The target is a transcriptional regulator from Achromobacter: MMNLDDSGHYGPSYPALKRAIALARTQEALARILGVTQPAINKMLRSKAPLGAHHCVRIMAQLGISRQELRPTDFWEVWPDLPRPLSTASGDNTSSNQP

The starting antibody Fv has heavy (HC) and light (LC) chains, each numbered sequentially: VH: EVQLVESGGGLVQPGGSLRLSCAASGFTFSDSWMNWVRQAPGKGLEWVGEIKNNNGVITTHYAESVKGRFTISRDDSKNSLYLQMNSLKTEDTAVYYCAREVVRITPESVAYSYFGPWGQGTTVTVSS VL: DIVMTQTPLSLSVTPGQPASISCKSSQSFDSEFDFTYLNWVLQKPGQSPQRLIYEVSNRASGVPDRFSGSGSGTDFTLKISRVEAEDVGVYYCMQMGDLITFGQGTKLEIK

Folding the sequences together gives this model.
């Protein structure tokens, strides 16, 4: 199921960003949490790039969504305290938390 | 059976304090977002505030009319919600309800939220 | 704050006839990437409020199919296709998108 993610149309942070909007209730509320404008939230949702690390930390602190969920493809490269996921699918290149 | 039971209402003078409780049963309280809603005599419903638990991150929000005077707290080990009311005014006279907020987020990232269940209410009267 | 305005505030209906209640918000609920947090709540005489409709048009469990909700943007409607005696009470629309606010309520009576 997770490997059917359409991340080619949206970036790796999109599922967690949608969840963040639901927990904050609105894009405007999430914008206040992140210290950005509501149009910037729209840009983040449409971006193919991972969400910036400082935004991930703010979302975790205010809404309880983990940094791993927000940057599932590279969180170990961003935060040294988070270990690299083990590839239990025989070297599956999707680098998910599948193990 | 899901139940919410409010208690602690009573008569208090303006400027006084009162603490309301809401005892919950029949559902996983720690996963629930909780709200206080009040209804002045002969009037409609007015939201008072909320307390949310998102993976151990506790947040509260208040209606402007009560901000700075009211504090919502919870004790998940006792399945209890509280409303501490300070600096009470006559316009705070109302029946106070606690309400469970249910939030659903699907795998497709479709979400909705609603109140249910509600308690039976407890009456607060602020009068000289 | 988002103001929710209901019309009418009072409605007297012959049993078996339809009823319609309008709820207008002071701000649009933009649906692109946002969720529409428009609910309807019923308070029957002498009872606590109960949920009726969530997310504009979804009936809560146990709500008869004669109740329907619709709308978008700033304009929302609750309809009862055939009013019955058990439908008496006060109907509130509520929004949960920017804090939480209720409409003034619409009292439904049988005449």
């Amino acid at each position: 199921m997770m490997n059917l993610d359409d991340s080619g149309h949206y970036g790796p942070s999109y599922p967690a960003l949608k969840r963040a909007i639901a927990l904050a209730r609105t894009q405007e509320a999430l914008a206040r949490i992140l210290g950005v404008t509501q149009p910037a939230i729209n840009k983040m949702l449409r971006s193919k790039a991972p969400l910036g690390a400082h935004h991930c930390v703010r979302i975790m602190a205010q809404l309880g969504i983990s940094r791993q969920e927000l940057r599932p493809t590279d969180f170990w490269e961003v935060w040294p305290d988070l270990p690299r996921p083990l590839s239990t699918a025989s070297g599956d290149n999707t680098s998910s938390n599948q193990p | 059976e899901v139940q919410l039971v409010e208690s602690g209402g009573g008569l208090v003078q303006p400027g006084g304090s009162l603490r309301l409780s809401c005892a919950a049963s029949g559902f996983t309280f720690s996963d629930s977002w909780m709200n206080w809603v009040r209804q002045a005599p002969g009037k409609g419903l007015e939201w008072v505030g909320e307390i949310k638990n998102n993976n151990g991150v506790i947040t509260t929000h208040y209606a402007e009319s009560v901000k700075g005077r009211f504090t919502i707290s919870r004790d998940d080990s006792k399945n209890s919600l509280y409303l501490q009311m300070n600096s009470l005014k006559t316009e705070d006279t109302a029946v106070y309800y606690c309400a469970r907020e249910v939030v659903r987020i699907t795998p497709e990232s479709v979400a909705y939220s609603y109140f249910g269940p509600w308690g039976q209410g407890t009456t607060v009267t602020v009068s000289s | 704050d988002i103001v929710m305005t209901q019309t009418p505030l009072s409605l007297s209906v012959t049993p078996g006839q339809p009823a319609s209640i309008s709820c207008k918000s002071s701000q649009s609920f933009d649906s692109e990437f946002d969720f529409t947090y428009l609910n309807w709540v019923l308070q029957k005489p002498g009872q606590s409020p109960q949920r009726l409709i969530y997310e504009v048009s979804n009936r809560a469990s146990g709500v008869p199919d004669r109740f329907s909700g619709s709308g978008s943007g700033t304009d929302f409607t609750l309809k009862i296709s055939r009013v019955e005696a058990e439908d008496v009470g006060v109907y509130y629309c509520m929004q949960m998108g920017d804090l939480i606010t209720f409409g003034q309520g619409t009292k439904l009576e049988i005449k």

All structures and changes in binding described here come from computation, not experiment.

The first candidate combines HC I105M with LC F33Q and D34R, and it ranks worse than the starting design. Originally, HC Ile105 rests on target Ala22 and Leu23, LC Phe33 on target Tyr14, Leu45 and Arg46, and LC Asp34 hydrogen-bonds to the backbone of target Gln27. The variant cannot be placed reliably, so lost aromatic packing and the charge reversal are only possible causes.

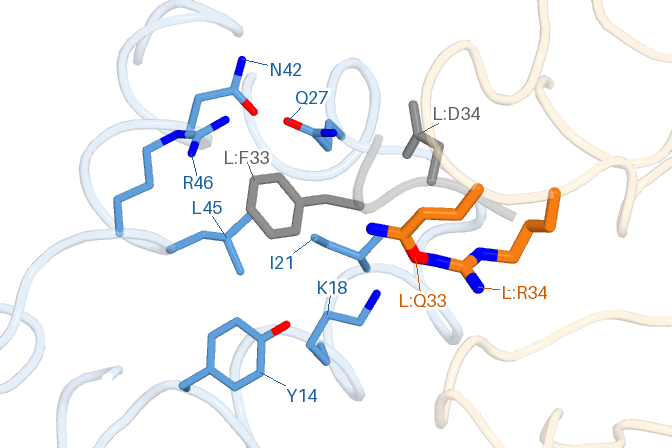
LC F33Q and D34R are overlaid on the earlier pose near target Tyr14, Gln27 and Arg46, with old side chains gray, new ones orange and target residues blue. Each close-up shows one of several predicted models, with close polar atoms joined by dashes; some don't hold up in repeat predictions, and the text doesn't count them.

HC V103L comes out ahead of the starting design in the prediction and becomes the current lead. The valine, in CDR-H3, has no steady target contact, whereas leucine grazes target Ala22 and Leu23. Its extra carbon probably brings this hydrophobic helix surface within reach.

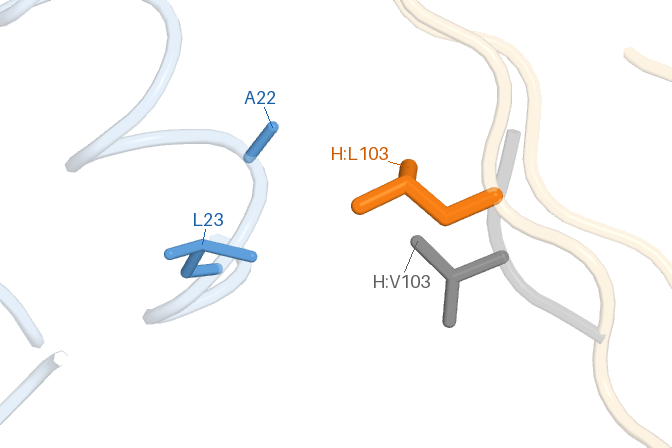
HC V103L is shown beside target Ala22 and Leu23.

Adding HC E101N with LC M96L and D98E ranks better again, and all three replacements are kept. HC Glu101 and Glu50 lose their salt bridges to target Arg25, which HC Asn101 only brushes, and HC Lys52 loses its hydrogen bond to the target Leu23 backbone. In exchange, target Arg25 gains packing from HC Trp33 and a hydrogen bond from HC Ser113. LC Leu96 preserves a backbone hydrogen bond to that arginine, and LC Glu98 a salt bridge to target Arg32. The rearrangement may be favorable, but no single replacement can be credited.

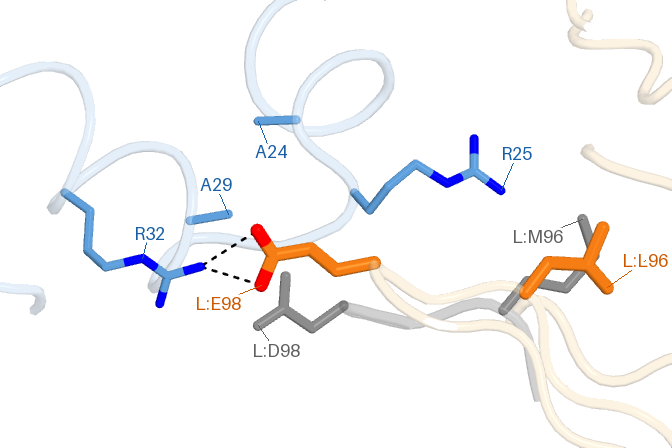
LC D98E and M96L appear with target Arg25, Ala29 and Arg32.

With HC N54V and LC D34G and E98P, the next candidate falls far behind the current lead. The pose shifts, and HC residue 54 moves from target Leu23 to Leu63. LC Gly34 loses the hydrogen bond to the target Gln27 backbone, while LC Pro98 trades the salt bridge with target Arg32 for contact with Thr26. New hydrogen bonds from HC Asn55 to the backbone of target Met60 and Ala61 apparently do not compensate.

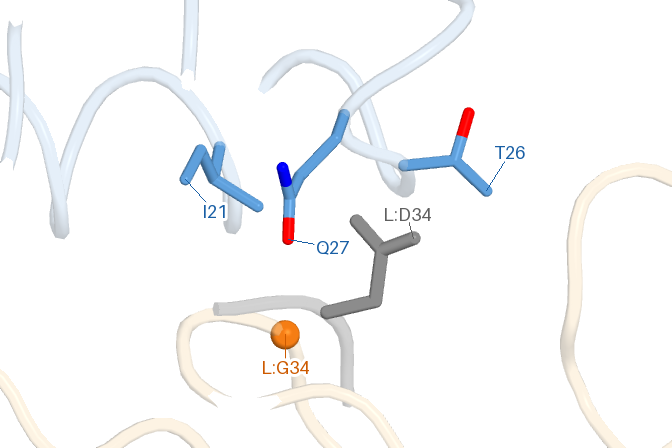
LC D34G is drawn with target Ile21, Thr26 and Gln27.

LC G97L alone ranks far worse. The glycine, in CDR-L3, lightly touches target Arg25, and the leucine variant yields no dependable model of the complex. There may be no room for a large side chain, or the loop may need glycine's backbone freedom.

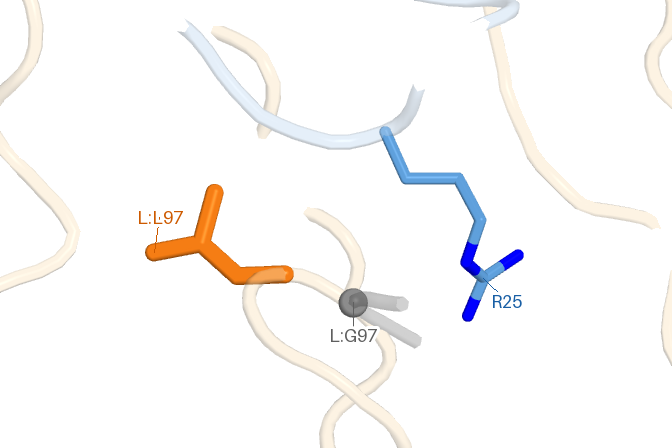
LC G97L is shown next to target Arg25.

The combination of HC N54D, HC S113Y and LC E98D comes out far behind. In the current lead, these positions respectively lie against target Leu23, hydrogen-bond to Arg25 and pair with Arg32. The new geometry is uncertain. Because earlier designs accommodate LC Asp98, the likelier problems are a charge beside target Leu23 or a bulky ring beside Arg25.

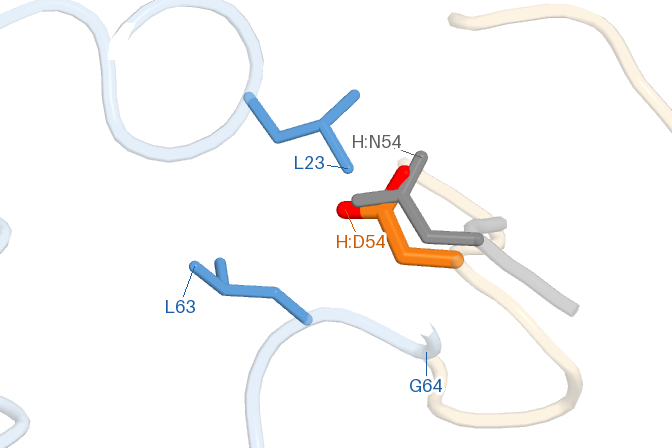
HC N54D is laid onto the earlier pose with target Leu23, Leu63 and Gly64.

HC W33P, HC S109G and LC L96N together also rank far worse. They remove the HC Trp33 ring from target Leu23 and Arg25, take the HC Ser109 side chain away from target Lys18, and alter the LC residue whose backbone bonds to target Arg25. Lost packing is a plausible cause, although no trustworthy pose is available to check it.

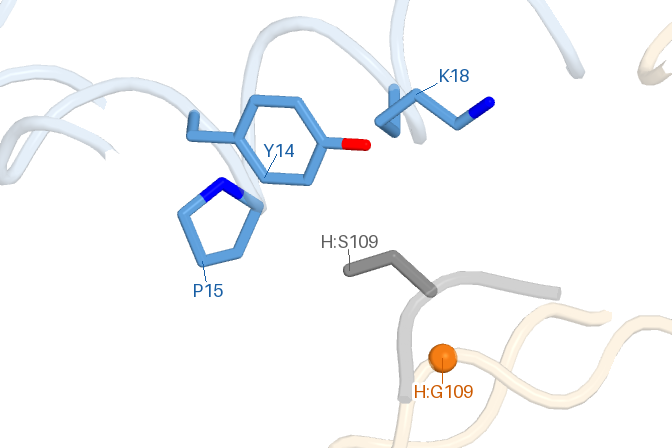
HC S109G is superimposed on the earlier pose near target Tyr14, Pro15 and Lys18.

HC R104V leaves the ranking about level and is not adopted. Neither side chain contacts the target steadily, and an added contact between HC Val57 and target Ala61 brings no evident benefit.

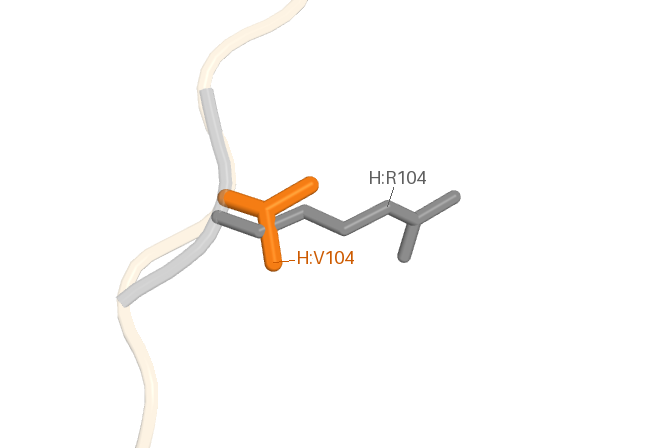
HC R104V is shown with no target residue close enough to draw.

A candidate carrying HC N55L, N101Y and S113F lands far behind in the prediction. In the current lead, HC Asn55 hydrogen-bonds to the target Gly64 backbone, while HC Asn101 skims target Arg25 and HC Ser113 bonds to it. The variant's placement is unresolved, but these more hydrophobic residues could forfeit hydrogen bonds, and the rings could crowd the arginine.

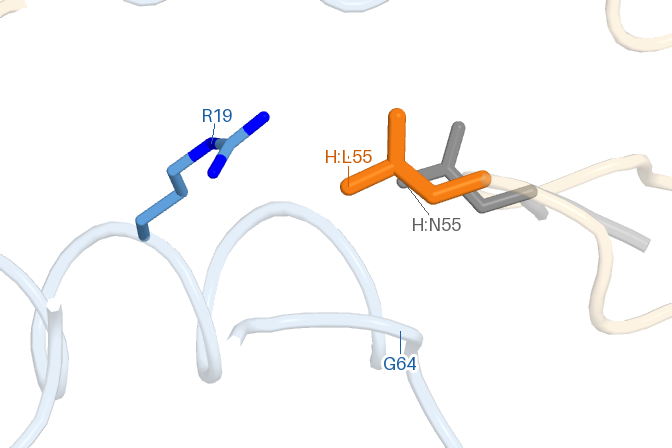
HC N55L appears with target Arg19 and Gly64.

HC R104I, I105F and G116D rank better together, and this candidate becomes the current lead. HC Ile105 had been lying against target Arg19 and Ala22, whereas phenylalanine meets Lys18 and Arg19, whose long, cationic side chains suit an aromatic face. HC positions 104 and 116 make no steady target contact before or after. The ring is thus a reasonable explanation, though its effect is not isolated.

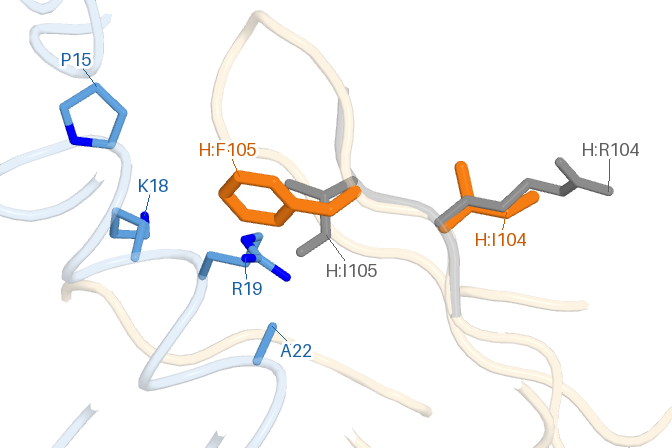
HC I105F and R104I are drawn with target Lys18, Arg19 and Ala22.

Restoring methionine through LC L96M ranks about the same, so leucine stays. Both residues hydrogen-bond to target Arg25 through their backbone, which probably explains why either serves.

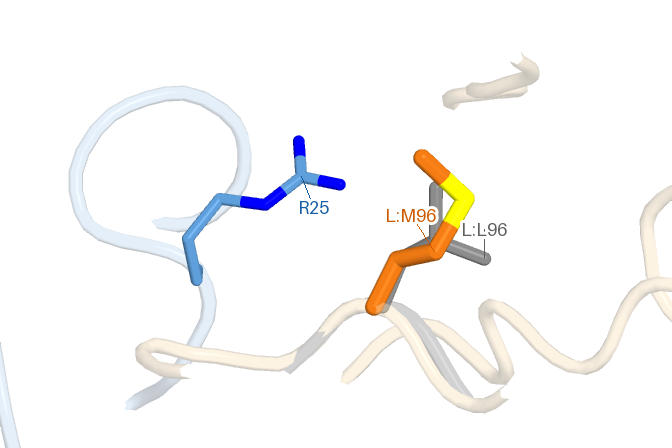
LC L96M is shown beside target Arg25.

HC L103Y and S109D with LC F33Y come out far behind the current lead. HC Tyr103 extends from target Ala22 to Leu23, and HC Asp109 remains against target Lys18. LC Tyr33 keeps target Tyr14, Leu45 and Arg46, and exchanges Asn42 for packing and a backbone hydrogen bond with Lys18. These contacts do not explain the large drop.

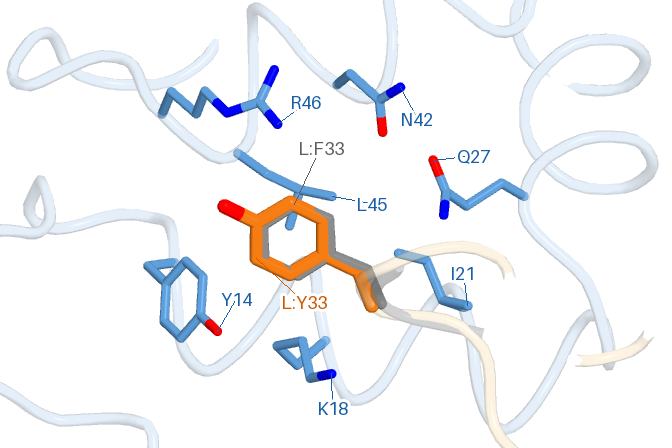
LC F33Y appears among target Tyr14, Lys18, Asn42, Leu45 and Arg46.

The prediction places HC V57K and S109W with LC F35E behind the current lead. HC Lys57 gives up target Gln62 and only grazes Ala61, while HC Trp109 spreads beyond target Lys18 to Tyr14 and Pro15. LC Glu35 forms a salt bridge with target Lys18 but loses the phenylalanine's coverage of Ile21 and Ala22. HC Asn54 and Leu103 also lose their contacts, so the lost packing may outweigh the gains.

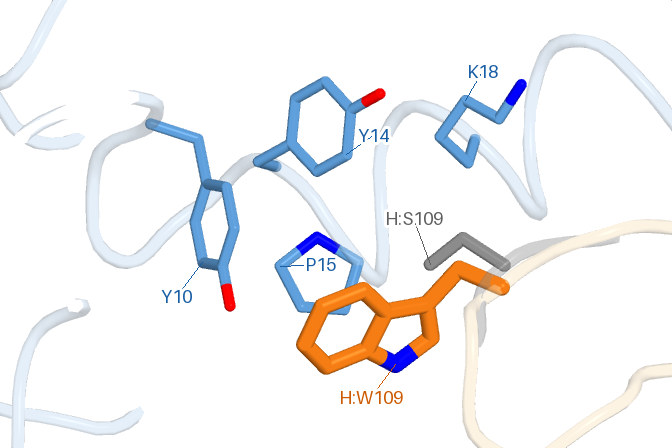
HC S109W is drawn with target Tyr10, Tyr14, Pro15 and Lys18.

Combining HC L103F and F105Y with LC Y37G gives a far worse ranking. HC Phe103 reaches target Leu23 as well as Ala22, and HC Tyr105 keeps target Arg19 but swaps Lys18 for Ala22. LC Gly37 lacks the ring that lay against target Arg25, and LC Phe33 loses contact with target Asn42 and Arg46. Removing support from target Arg25 is a likely contributor, though the HC replacements may also matter.

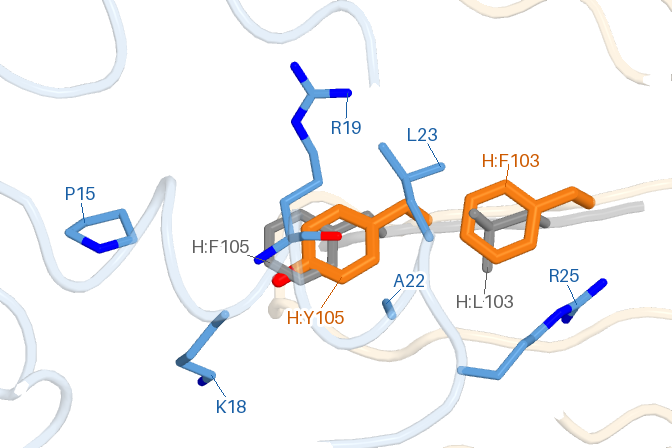
HC F105Y and L103F are shown near target Lys18, Arg19, Ala22 and Leu23.

HC F105I and S109D with LC T36I rank worse than the current lead. HC Ile105 retains target Arg19 but trades Lys18 for Ala22, HC Asp109 moves from target Lys18 to Pro15, and HC Leu103 leaves target Ala22. LC position 36 has no steady target contact in either form. Reduced packing around target Lys18 may account for the decline.

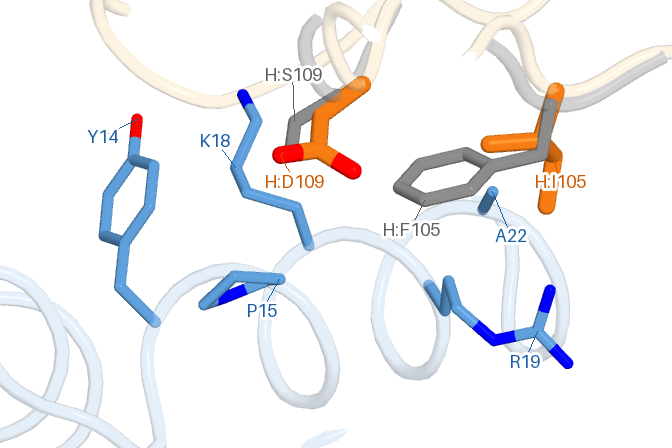
HC F105I and S109D appear with target Pro15, Lys18, Arg19 and Ala22.

The best design overall carries HC E101N, V103L, R104I, I105F and G116D with LC M96L and D98E. It ranks far better than the start and has a confidently predicted interface: VH: EVQLVESGGGLVQPGGSLRLSCAASGFTFSDSWMNWVRQAPGKGLEWVGEIKNNNGVITTHYAESVKGRFTISRDDSKNSLYLQMNSLKTEDTAVYYCARNVLIFTPESVAYSYFDPWGQGTTVTVSS VL: DIVMTQTPLSLSVTPGQPASISCKSSQSFDSEFDFTYLNWVLQKPGQSPQRLIYEVSNRASGVPDRFSGSGSGTDFTLKISRVEAEDVGVYYCMQLGELITFGQGTKLEIK

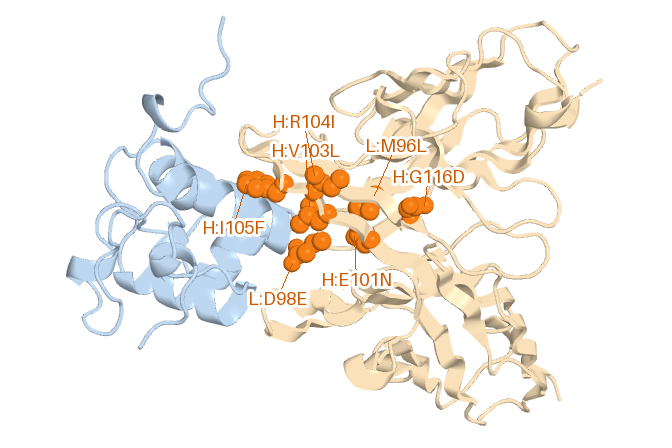
The final complex shows the target in pale blue and the binder in pale orange, with side chains that differ from the start as orange spheres.

The predictions favor a binder that surrounds target Arg25 with aromatic rings, HC Trp33 and LC Tyr37, and with hydrogen bonds from a small polar HC Ser113 and the backbone of LC residue 96, either leucine or methionine. A salt bridge to this arginine appears dispensable. The preceding target helix suits hydrophobic partners: HC Leu103 at Ala22, HC Phe105 along Lys18 and Arg19, and LC Phe35 over Lys18, Ile21 and Ala22, with LC Phe33 spanning target Tyr14 and Leu45. Acidic LC Glu32 and Glu98 pair with target Arg46 and Arg32, while polar LC Asp34 and HC Asn55 bond to the target backbone.

The clearest replacement to avoid is leucine at LC Gly97. Evidence from combined replacements also argues against large rings at HC position 113, aspartate at HC position 109, and removing the aromatic or hydrogen-bonding side chains above. Extra contacts alone do not ensure better predicted binding.